# A minibinder against a hemerythrin-like protein from Azospirillum

This site asks a binder to handle two kinds of chemistry at once. One target helix presents arginines and aspartates close together, so a side chain attracted to one may be repelled by its neighbor. Alongside lies a largely nonpolar surface that runs into a loop, whose backbone offers hydrogen bonds.

The target is a hemerythrin-like domain-containing protein from an unclassified Azospirillum: MHVGLRVIRDEHRTLAAVVDGLSVLAQRMAGGQDRPDFPLLEAIIAYIEGFPARLHHPKEDSVLFPAVQRRTRDLDDTIAELHRQHEEDYERVTRLRAGLARWQADPAEAAAFAADARDYARFTMHHMTIEESRILHALPALLTEEDWTEIDRAFDANQDPMTAPELTSDYAKLFQRIVLLAPAPVGLG

The starting design is a helical minibinder of 90 residues: SEEEYALKLYKEFMKSMPKERLRKLKRKIRRIKRLARKLKYDKSLSEEEKKEIVKEIFRLQVEVQRMIADHADLDIKDFLFVYKEFFENV

Folding the sequences together gives this model.
């Protein structure tokens, strides 16, 4: 397996665990099974704001998807939808951030946030399912070694704080909180 | 139900994995849990020690994810079901 493809799949698995954790935590806190922990929810949203939007999606949009489009036109509609979903992800994460702030100010907003978190997790899982089943599945038969070299270079500089060996001070505190408080498998709370 | 499906998938996954690999996988999960408990309860840890524990936990989580993914070609949803069940049952 090319290193770029392994990195993409690793990042998807980590994100799947994180968004599932967000959904489960939000439901339990809103439903009264757990006390609300706004710093933990803020930490999870900060990860989502920072990594998928800043590191993962741009590499797909600027390197991976163009490489596919050089080799075939058959996936253009799928790639256009995935681009749209990257823009939709930004909008959804912005709403999550705003919804969390509303809940902090008004306990009656808890159920709305939990619904948004669940919908975000479903959206994210659906997005990754399309990408893996339709794009990543096709790559071995489609791409040239030059394409793989470009992709490997772009993704081999793995900077996902969850999977990277180098952590900044700010991300280290974020991850410590997630590990302590989030449910398995993201944390061990 | 989704819960029944996840448990069935997990049981099939465990039956299909060689015993030695399964033992190694479980050992990694138990180490993750021990490190997390140390991070939570050991008041003597310096900030640098806490950072190192967090890094080790994430390294082990990636290793566990890769062992599961390398053993069976699961789509992302099925992967998450199996991954979660391992942490629930180990």
């Amino acid at each position: 397996m090319h290193v770029g493809l392994r990195v993409i799949r690793d990042e998807h698995r980590t994100l799947a665990a994180v968004v599932d954790g967000l959904s489960v935590l939000a439901q339990r806190m809103a439903g009264g099974q757990d006390r609300p922990d706004f710093p933990l929810l803020e930490a999870i949203i900060a990860y989502i704001e920072g990594f998928p939007a800043r590191l993962h999606h741009p590499k797909e949009d600027s390197v991976l998807f163009p490489a596919v489009q050089r080799r075939t036109r058959d996936l253009d509609d799928t790639i256009a939808e995935l681009h749209r979903q990257h823009e939709e992800d930004y909008e959804r994460v912005t709403r999550l951030r705003a919804g969390l702030a509303r809940w902090q100010a008004d306990p009656a907003e808890a159920a709305a946030f939990a619904a948004d978190a669940r919908d975000y997790a479903r959206f994210t899982m659906h997005h990754m399912t399309i990408e893996e089943s339709r794009i990543l599945h096709a790559l071995p038969a489609l791409l040239t070694e030059e394409d793989w070299t470009e992709i490997d270079r772009a993704f081999d500089a793995n900077q996902d704080p969850m999977t990277a060996p180098e952590l900044t001070s700010d991300y280290a505190k974020l991850f410590q909180r997630i590990v302590l408080l989030a449910p398995a498998p993201v944390g061990l709370g | 139900s989704e819960e029944e499906y996840a448990l069935k998938l997990y049981k099939e996954f465990m039956k299909s994995m060689p015993k030695e690999r399964l033992r190694k996988l479980k050992r990694k999960i138990r180490r993750i849990k021990r490190l997390a408990r140390k991070l939570k309860y050991d008041k003597s840890l310096s900030e640098e020690e806490k950072k190192e524990i967090v890094k080790e936990i994430f390294r082990l989580q990636v290793e566990v994810q890769r062992m599961i993914a390398d053993h069976a070609d699961l789509d992302i949803k099925d992967f998450l079901f199996v991954y979660k069940e391992f942490f629930e049952n180990v």

Every structure and every effect on binding described here comes from computation rather than experiment. Each mutant is made from the incumbent, the best design so far, and compared with it.

## The charged helix and the edges of the site

With lysine in place of Arg66, on binder helix 3, predicted binding is weaker. The arginine forms a salt bridge with target Asp10, despite lying near the like charge of target Arg6. Lysine keeps that bridge, but the neighboring one between binder Asp70 and target Arg6 disappears. Positive charge alone seems insufficient, and arginine's reach and flat guanidinium group may help organize the cluster.

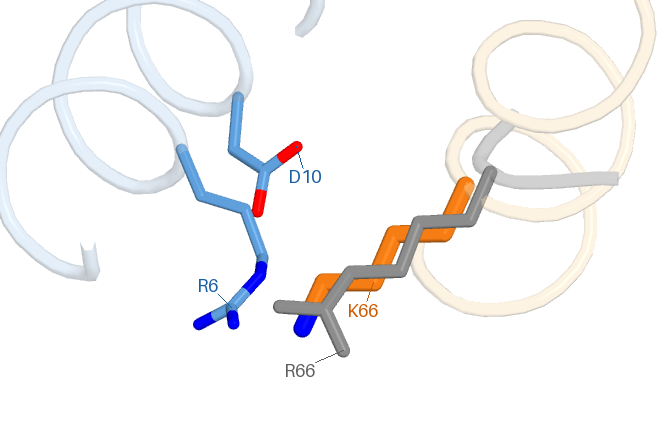
Lysine (orange) in place of binder Arg66 (gray), with target Arg6 and Asp10 in blue. The close-ups each come from a single predicted structure, whose polar contacts are dashed; some don't hold up in repeat predictions, and the text doesn't count them.

Glycine in place of Lys84, on helix 4, ranks far lower. The lysine pairs with target Asp20 and rests against target Pro185, whereas glycine makes no lasting contact. Binder Gln61 also loses its hydrogen bonds to the target backbone at Pro185 and Val186. Losing the side chain probably costs much, and glycine may loosen the helix too.

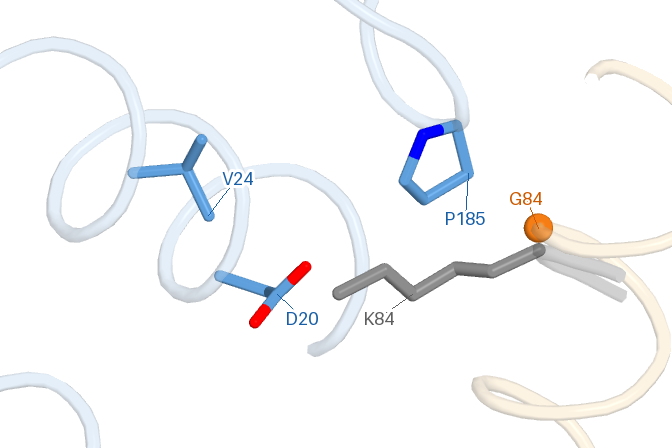
Glycine in place of binder Lys84, with target Asp20, Val24 and Pro185.

Methionine in place of Arg66 is expected to make a much weaker binder. Long but uncharged, it only grazes target Arg6 and Asp10, and the salt bridge is gone. Since lysine does less harm, pairing with Asp10 appears to outweigh any repulsion from Arg6.

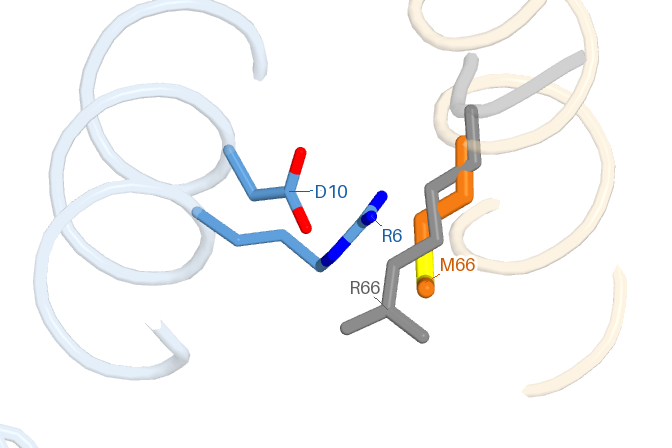
Methionine in place of binder Arg66, with target Arg6 and Asp10.

Arginine in place of Lys51, on helix 3, leaves predicted affinity about the same. Either side chain lies against target Ala172, which offers no charge to pair with. Binder Phe58 trades target Val179 for Asp160, and binder Gln61 loses its bond to target Val186, with little net effect. The starting design remains the incumbent.

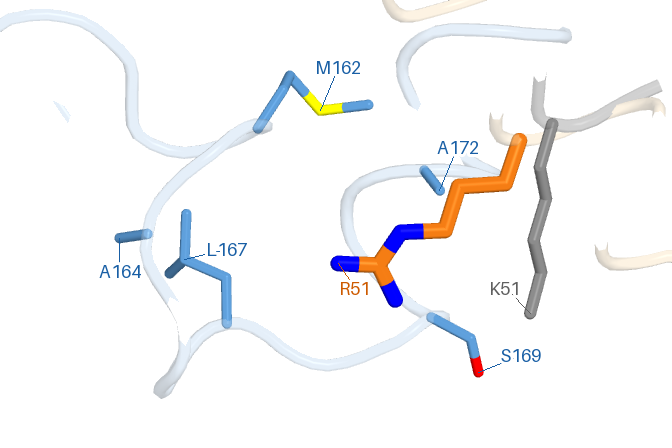
Arginine in place of binder Lys51, with target Ala172 and nearby Met162, Leu167 and Ser169.

With tyrosine in place of Lys84, predicted affinity decreases sharply. Tyrosine still touches target Asp20 and Pro185, but gives the aspartate a hydrogen bond instead of a salt bridge. Binder Gln61 lets go of the target loop's backbone, and binder Tyr83 leaves Pro185. The bulky ring may disturb the fit against the loop, adding to the cost of the missing charge.

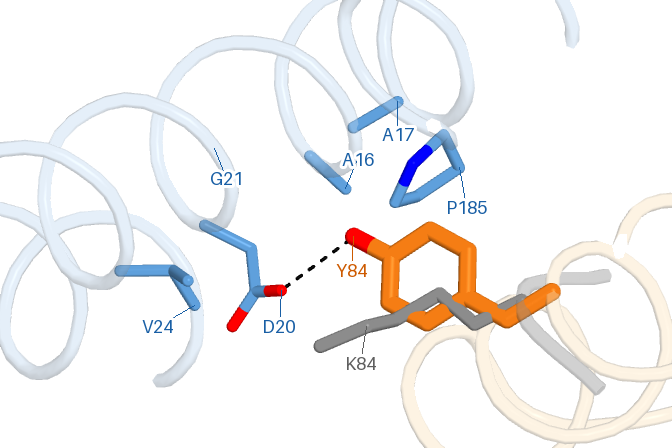
Tyrosine in place of binder Lys84, with target Ala17, Asp20, Val24 and Pro185.

Arginine in place of Lys33, on helix 2, ranks about level with the incumbent and is not kept. The lysine merely brushes target Leu188, and arginine finds no steady partner. A conservative swap at the rim apparently has little to gain or lose.

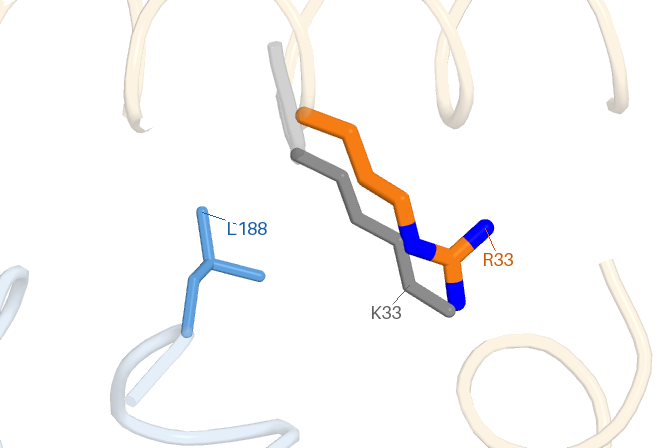
Arginine in place of binder Lys33, with target Leu188.

Proline in place of Asp70, on helix 3, is predicted to weaken binding. The aspartate's salt bridge to target Arg6 goes, and proline offers no steady contact in return. Farther off, binder Phe58 parts from target Val179, and binder Gln61 from target Val186. The lost charge pair is a likely cause, though proline, lacking an amide hydrogen, may also distort the helix.

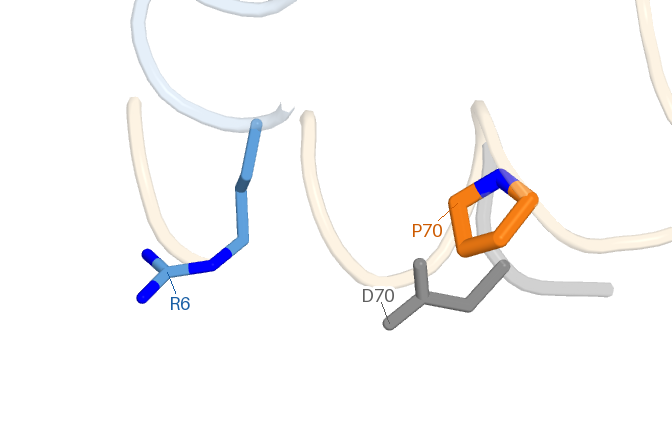
Proline in place of binder Asp70, with target Arg6.

## Around target Arg13 and Thr14

With leucine in place of Ile76, on helix 4, predicted binding is essentially unchanged. Isoleucine nestles among target His12, Arg13, Ala16, Met125, Met128 and Thr129. Leucine keeps His12, Arg13 and Met128 and picks up Glu132, while binder Gln61 loses its bond to target Val186. This patch seems to accept either branching pattern, and isoleucine stays.

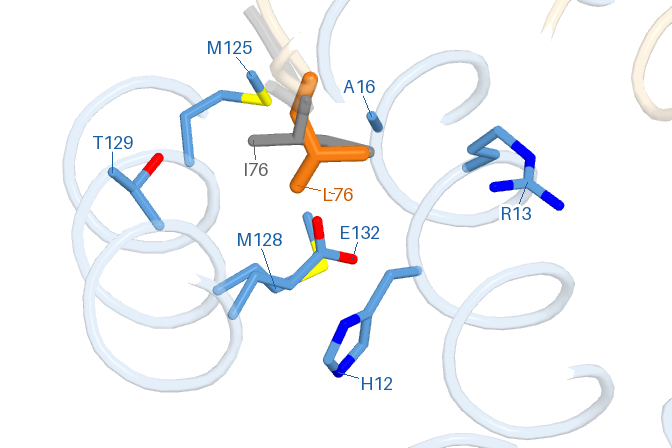
Leucine in place of binder Ile76, with target His12, Arg13, Met125, Met128 and Glu132.

Arginine in place of Gln65, on helix 3, is predicted to strengthen binding. Glutamine simply leans on target Arg13, while arginine lies against target Thr14 and hydrogen-bonds to it. The longer side chain plausibly helps by reaching a polar partner that glutamine leaves unused. This mutant becomes the incumbent, and Arg65 is carried forward.

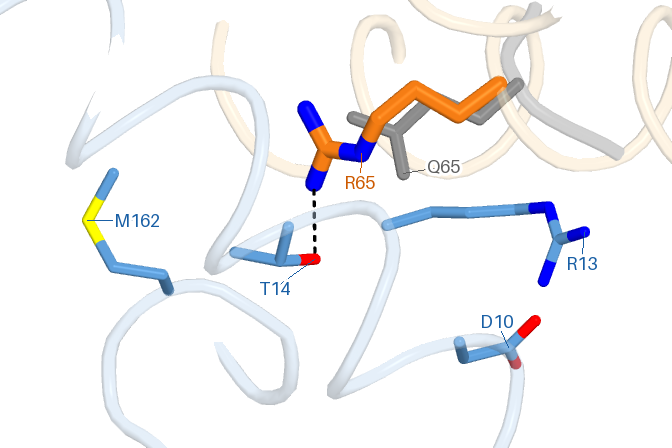
Arginine in place of binder Gln65, with target Asp10, Arg13, Thr14 and Met162.

Leucine in place of Ile76, now alongside Arg65, again ranks about the same. In this incumbent, isoleucine touches target His12, Met125, Met128 and Glu132, and leucine exchanges His12 and Met125 for Arg13. The backbone hydrogen bond from binder Leu74 to target Arg13 is lost, as is the bond from binder Gln61 to target Val186. The contacts shift without evident benefit, so isoleucine is retained.

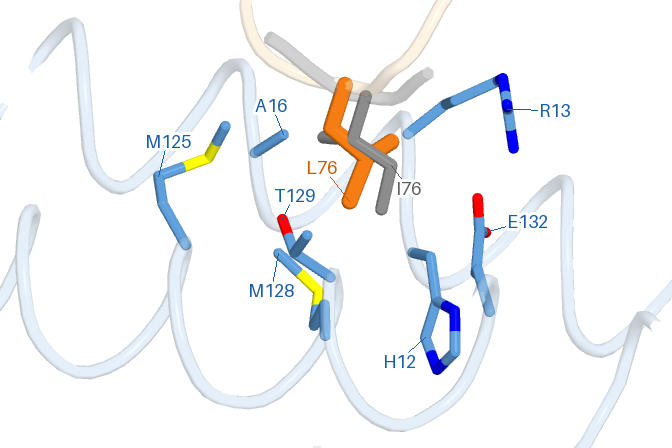
Leucine in place of binder Ile76, with target His12, Arg13, Ala16, Met125, Met128 and Glu132.

## Target Asp20 and the Pro185 loop

With glutamine in place of Lys84, predicted affinity decreases. Glutamine keeps the contact with target Pro185 and replaces the salt bridge to target Asp20 with a hydrogen bond. Binder Gln61 loses target Val186, and binder Val62 loses target Thr163. The penalty is milder than with glycine or tyrosine, perhaps because glutamine is closer to lysine in shape. Every replacement tried here is neutral and ranks lower, which suggests that the charge matters.

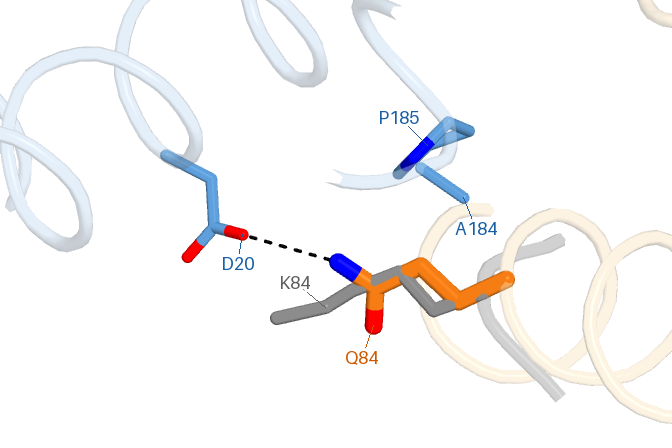
Glutamine in place of binder Lys84, with target Asp20, Ala184 and Pro185.

Arginine in place of Tyr83, on helix 4, makes predicted binding much weaker. The tyrosine sits against target Ala17 and Pro185. Arginine instead hydrogen-bonds to the target backbone at Pro185 and Gly187, while binder Gln61 loses its own bonds to that loop and binder Val54 leaves target Phe175. The new hydrogen bonds apparently cannot repay the loss of ring packing and of the existing bonds.

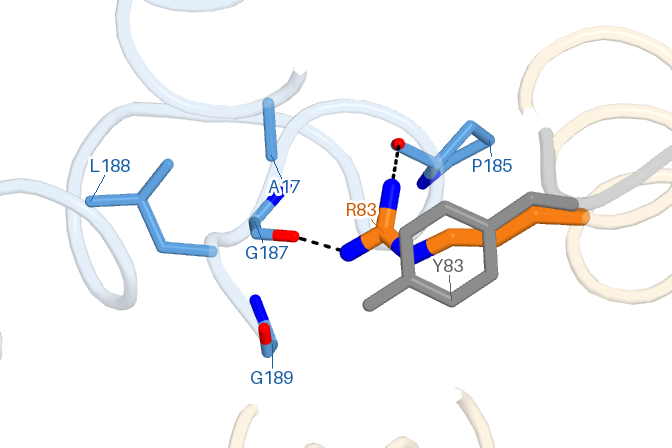
Arginine in place of binder Tyr83, with target Ala17, Pro185, Gly187 and Leu188.

## Packing against the target helices

With leucine in place of Phe58, on helix 3, predicted affinity increases. Phenylalanine meets target Met162, Phe175 and Val179. Leucine keeps only Met162 and Phe175, and binder Lys40 also comes away from target Leu180. The contacts alone do not explain the gain, although a smaller nonpolar side chain may settle more comfortably here. Leu58 joins Arg65 in the new incumbent.

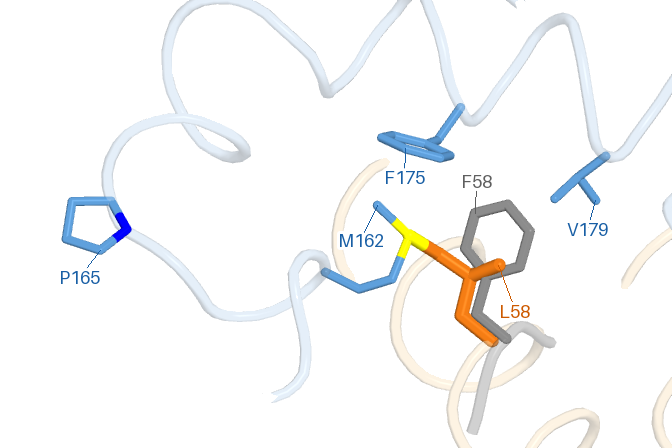
Leucine in place of binder Phe58, with target Met162, Pro165, Phe175 and Val179.

Glutamate in place of Leu58 ranks far lower. It still touches target Phe175 but loses Met162, and binder Tyr83 slips off target Ala17. A carboxylate is costly to strip of water, and these nonpolar neighbors offer no countercharge, which probably explains why it fares worse than either hydrophobic residue.

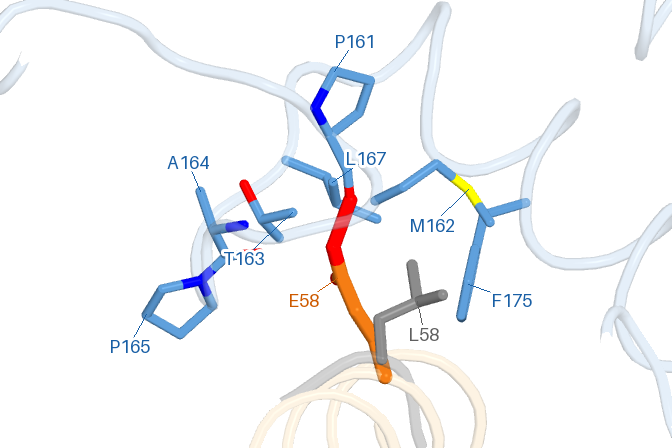
Glutamate in place of binder Leu58, with target Met162, Pro165, Leu167 and Phe175.

The mutant with tyrosine in place of Phe79, on helix 4, is expected to be a weaker binder. Either ring lies against target Arg13, so the differences appear elsewhere. Binder Lys50 and Lys55 gain contact with target Gln176 and Leu167, while binder Arg65, Tyr83 and Phe87 lose their packing against target Thr14, Ala17 and Pro185, respectively. Accommodating the added hydroxyl may shift how the binder sits.

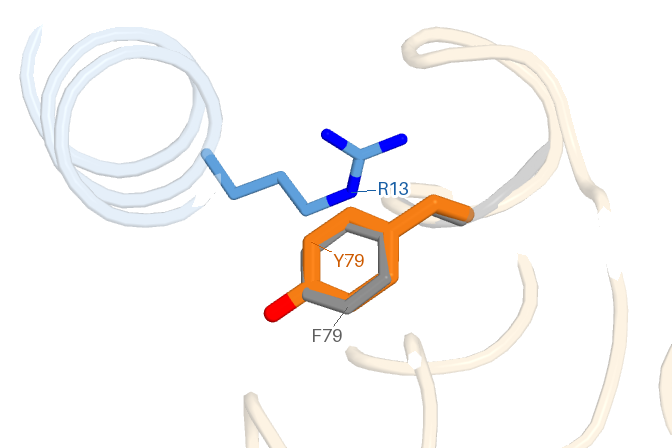
Tyrosine in place of binder Phe79, with target Arg13.

Proline in place of Leu39, on helix 2, leaves predicted binding about where it was. Leucine touches target Gln176 and Leu180, and proline keeps only the latter. Binder Val54 gains target Val179 and Leu180, binder Leu58 moves from target Phe175 to Val179, and binder Tyr83 loses target Ala17. This repacking may offset the usual cost of proline in a helix, but the swap is not kept.

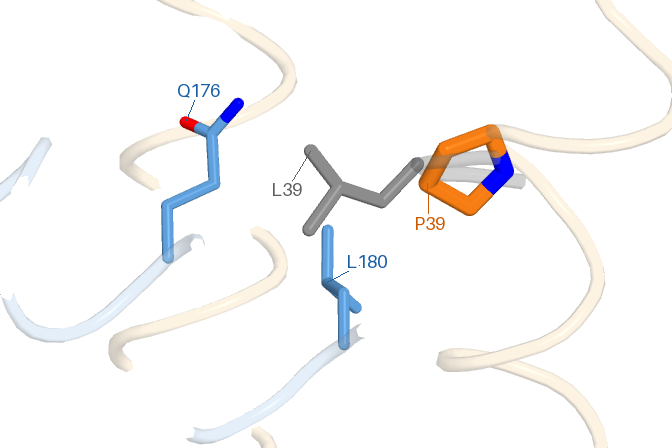
Proline in place of binder Leu39, with target Gln176 and Leu180.

## The whole interface

The best design has leucine in place of Phe58 and arginine in place of Gln65. It ranks higher than the starting design, and its interface is predicted with confidence.

Its sequence is: SEEEYALKLYKEFMKSMPKERLRKLKRKIRRIKRLARKLKYDKSLSEEEKKEIVKEILRLQVEVRRMIADHADLDIKDFLFVYKEFFENV

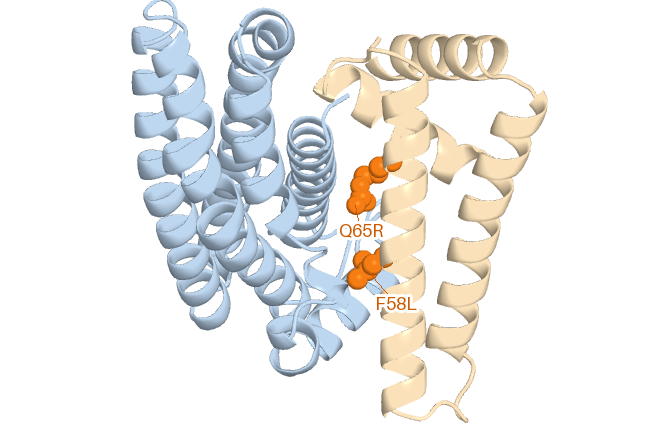
The final complex, with the target in pale blue, the binder in pale orange, and binder Leu58 and Arg65 as orange spheres.

Along the target's charged helix, the predictions favor complementary partners: binder Arg66 for target Asp10, binder Asp70 for target Arg6, and binder Lys84 for target Asp20. They also favor arginine at binder position 65, where it can hydrogen-bond to target Thr14.

For packing, they favor leucine at binder position 58 against target Met162 and Phe175, phenylalanine at 79 against target Arg13, and tyrosine at 83 against target Ala17 and Pro185. Binder position 76 accepts isoleucine or leucine, and positions 33, 39 and 51 tolerate the swaps tried. Binder Gln61, Leu80 and Phe87 also engage the target in the model, though none is tested directly. Gln61's bond to target Val186 can go at little predicted cost, whereas its bond to Pro185 disappears only in mutants that rank far lower.

The predictions argue against trading a salt bridge for a neutral contact, placing a carboxylate on the nonpolar patch, adding a hydroxyl at binder position 79, or giving up the ring at 83 for new hydrogen bonds.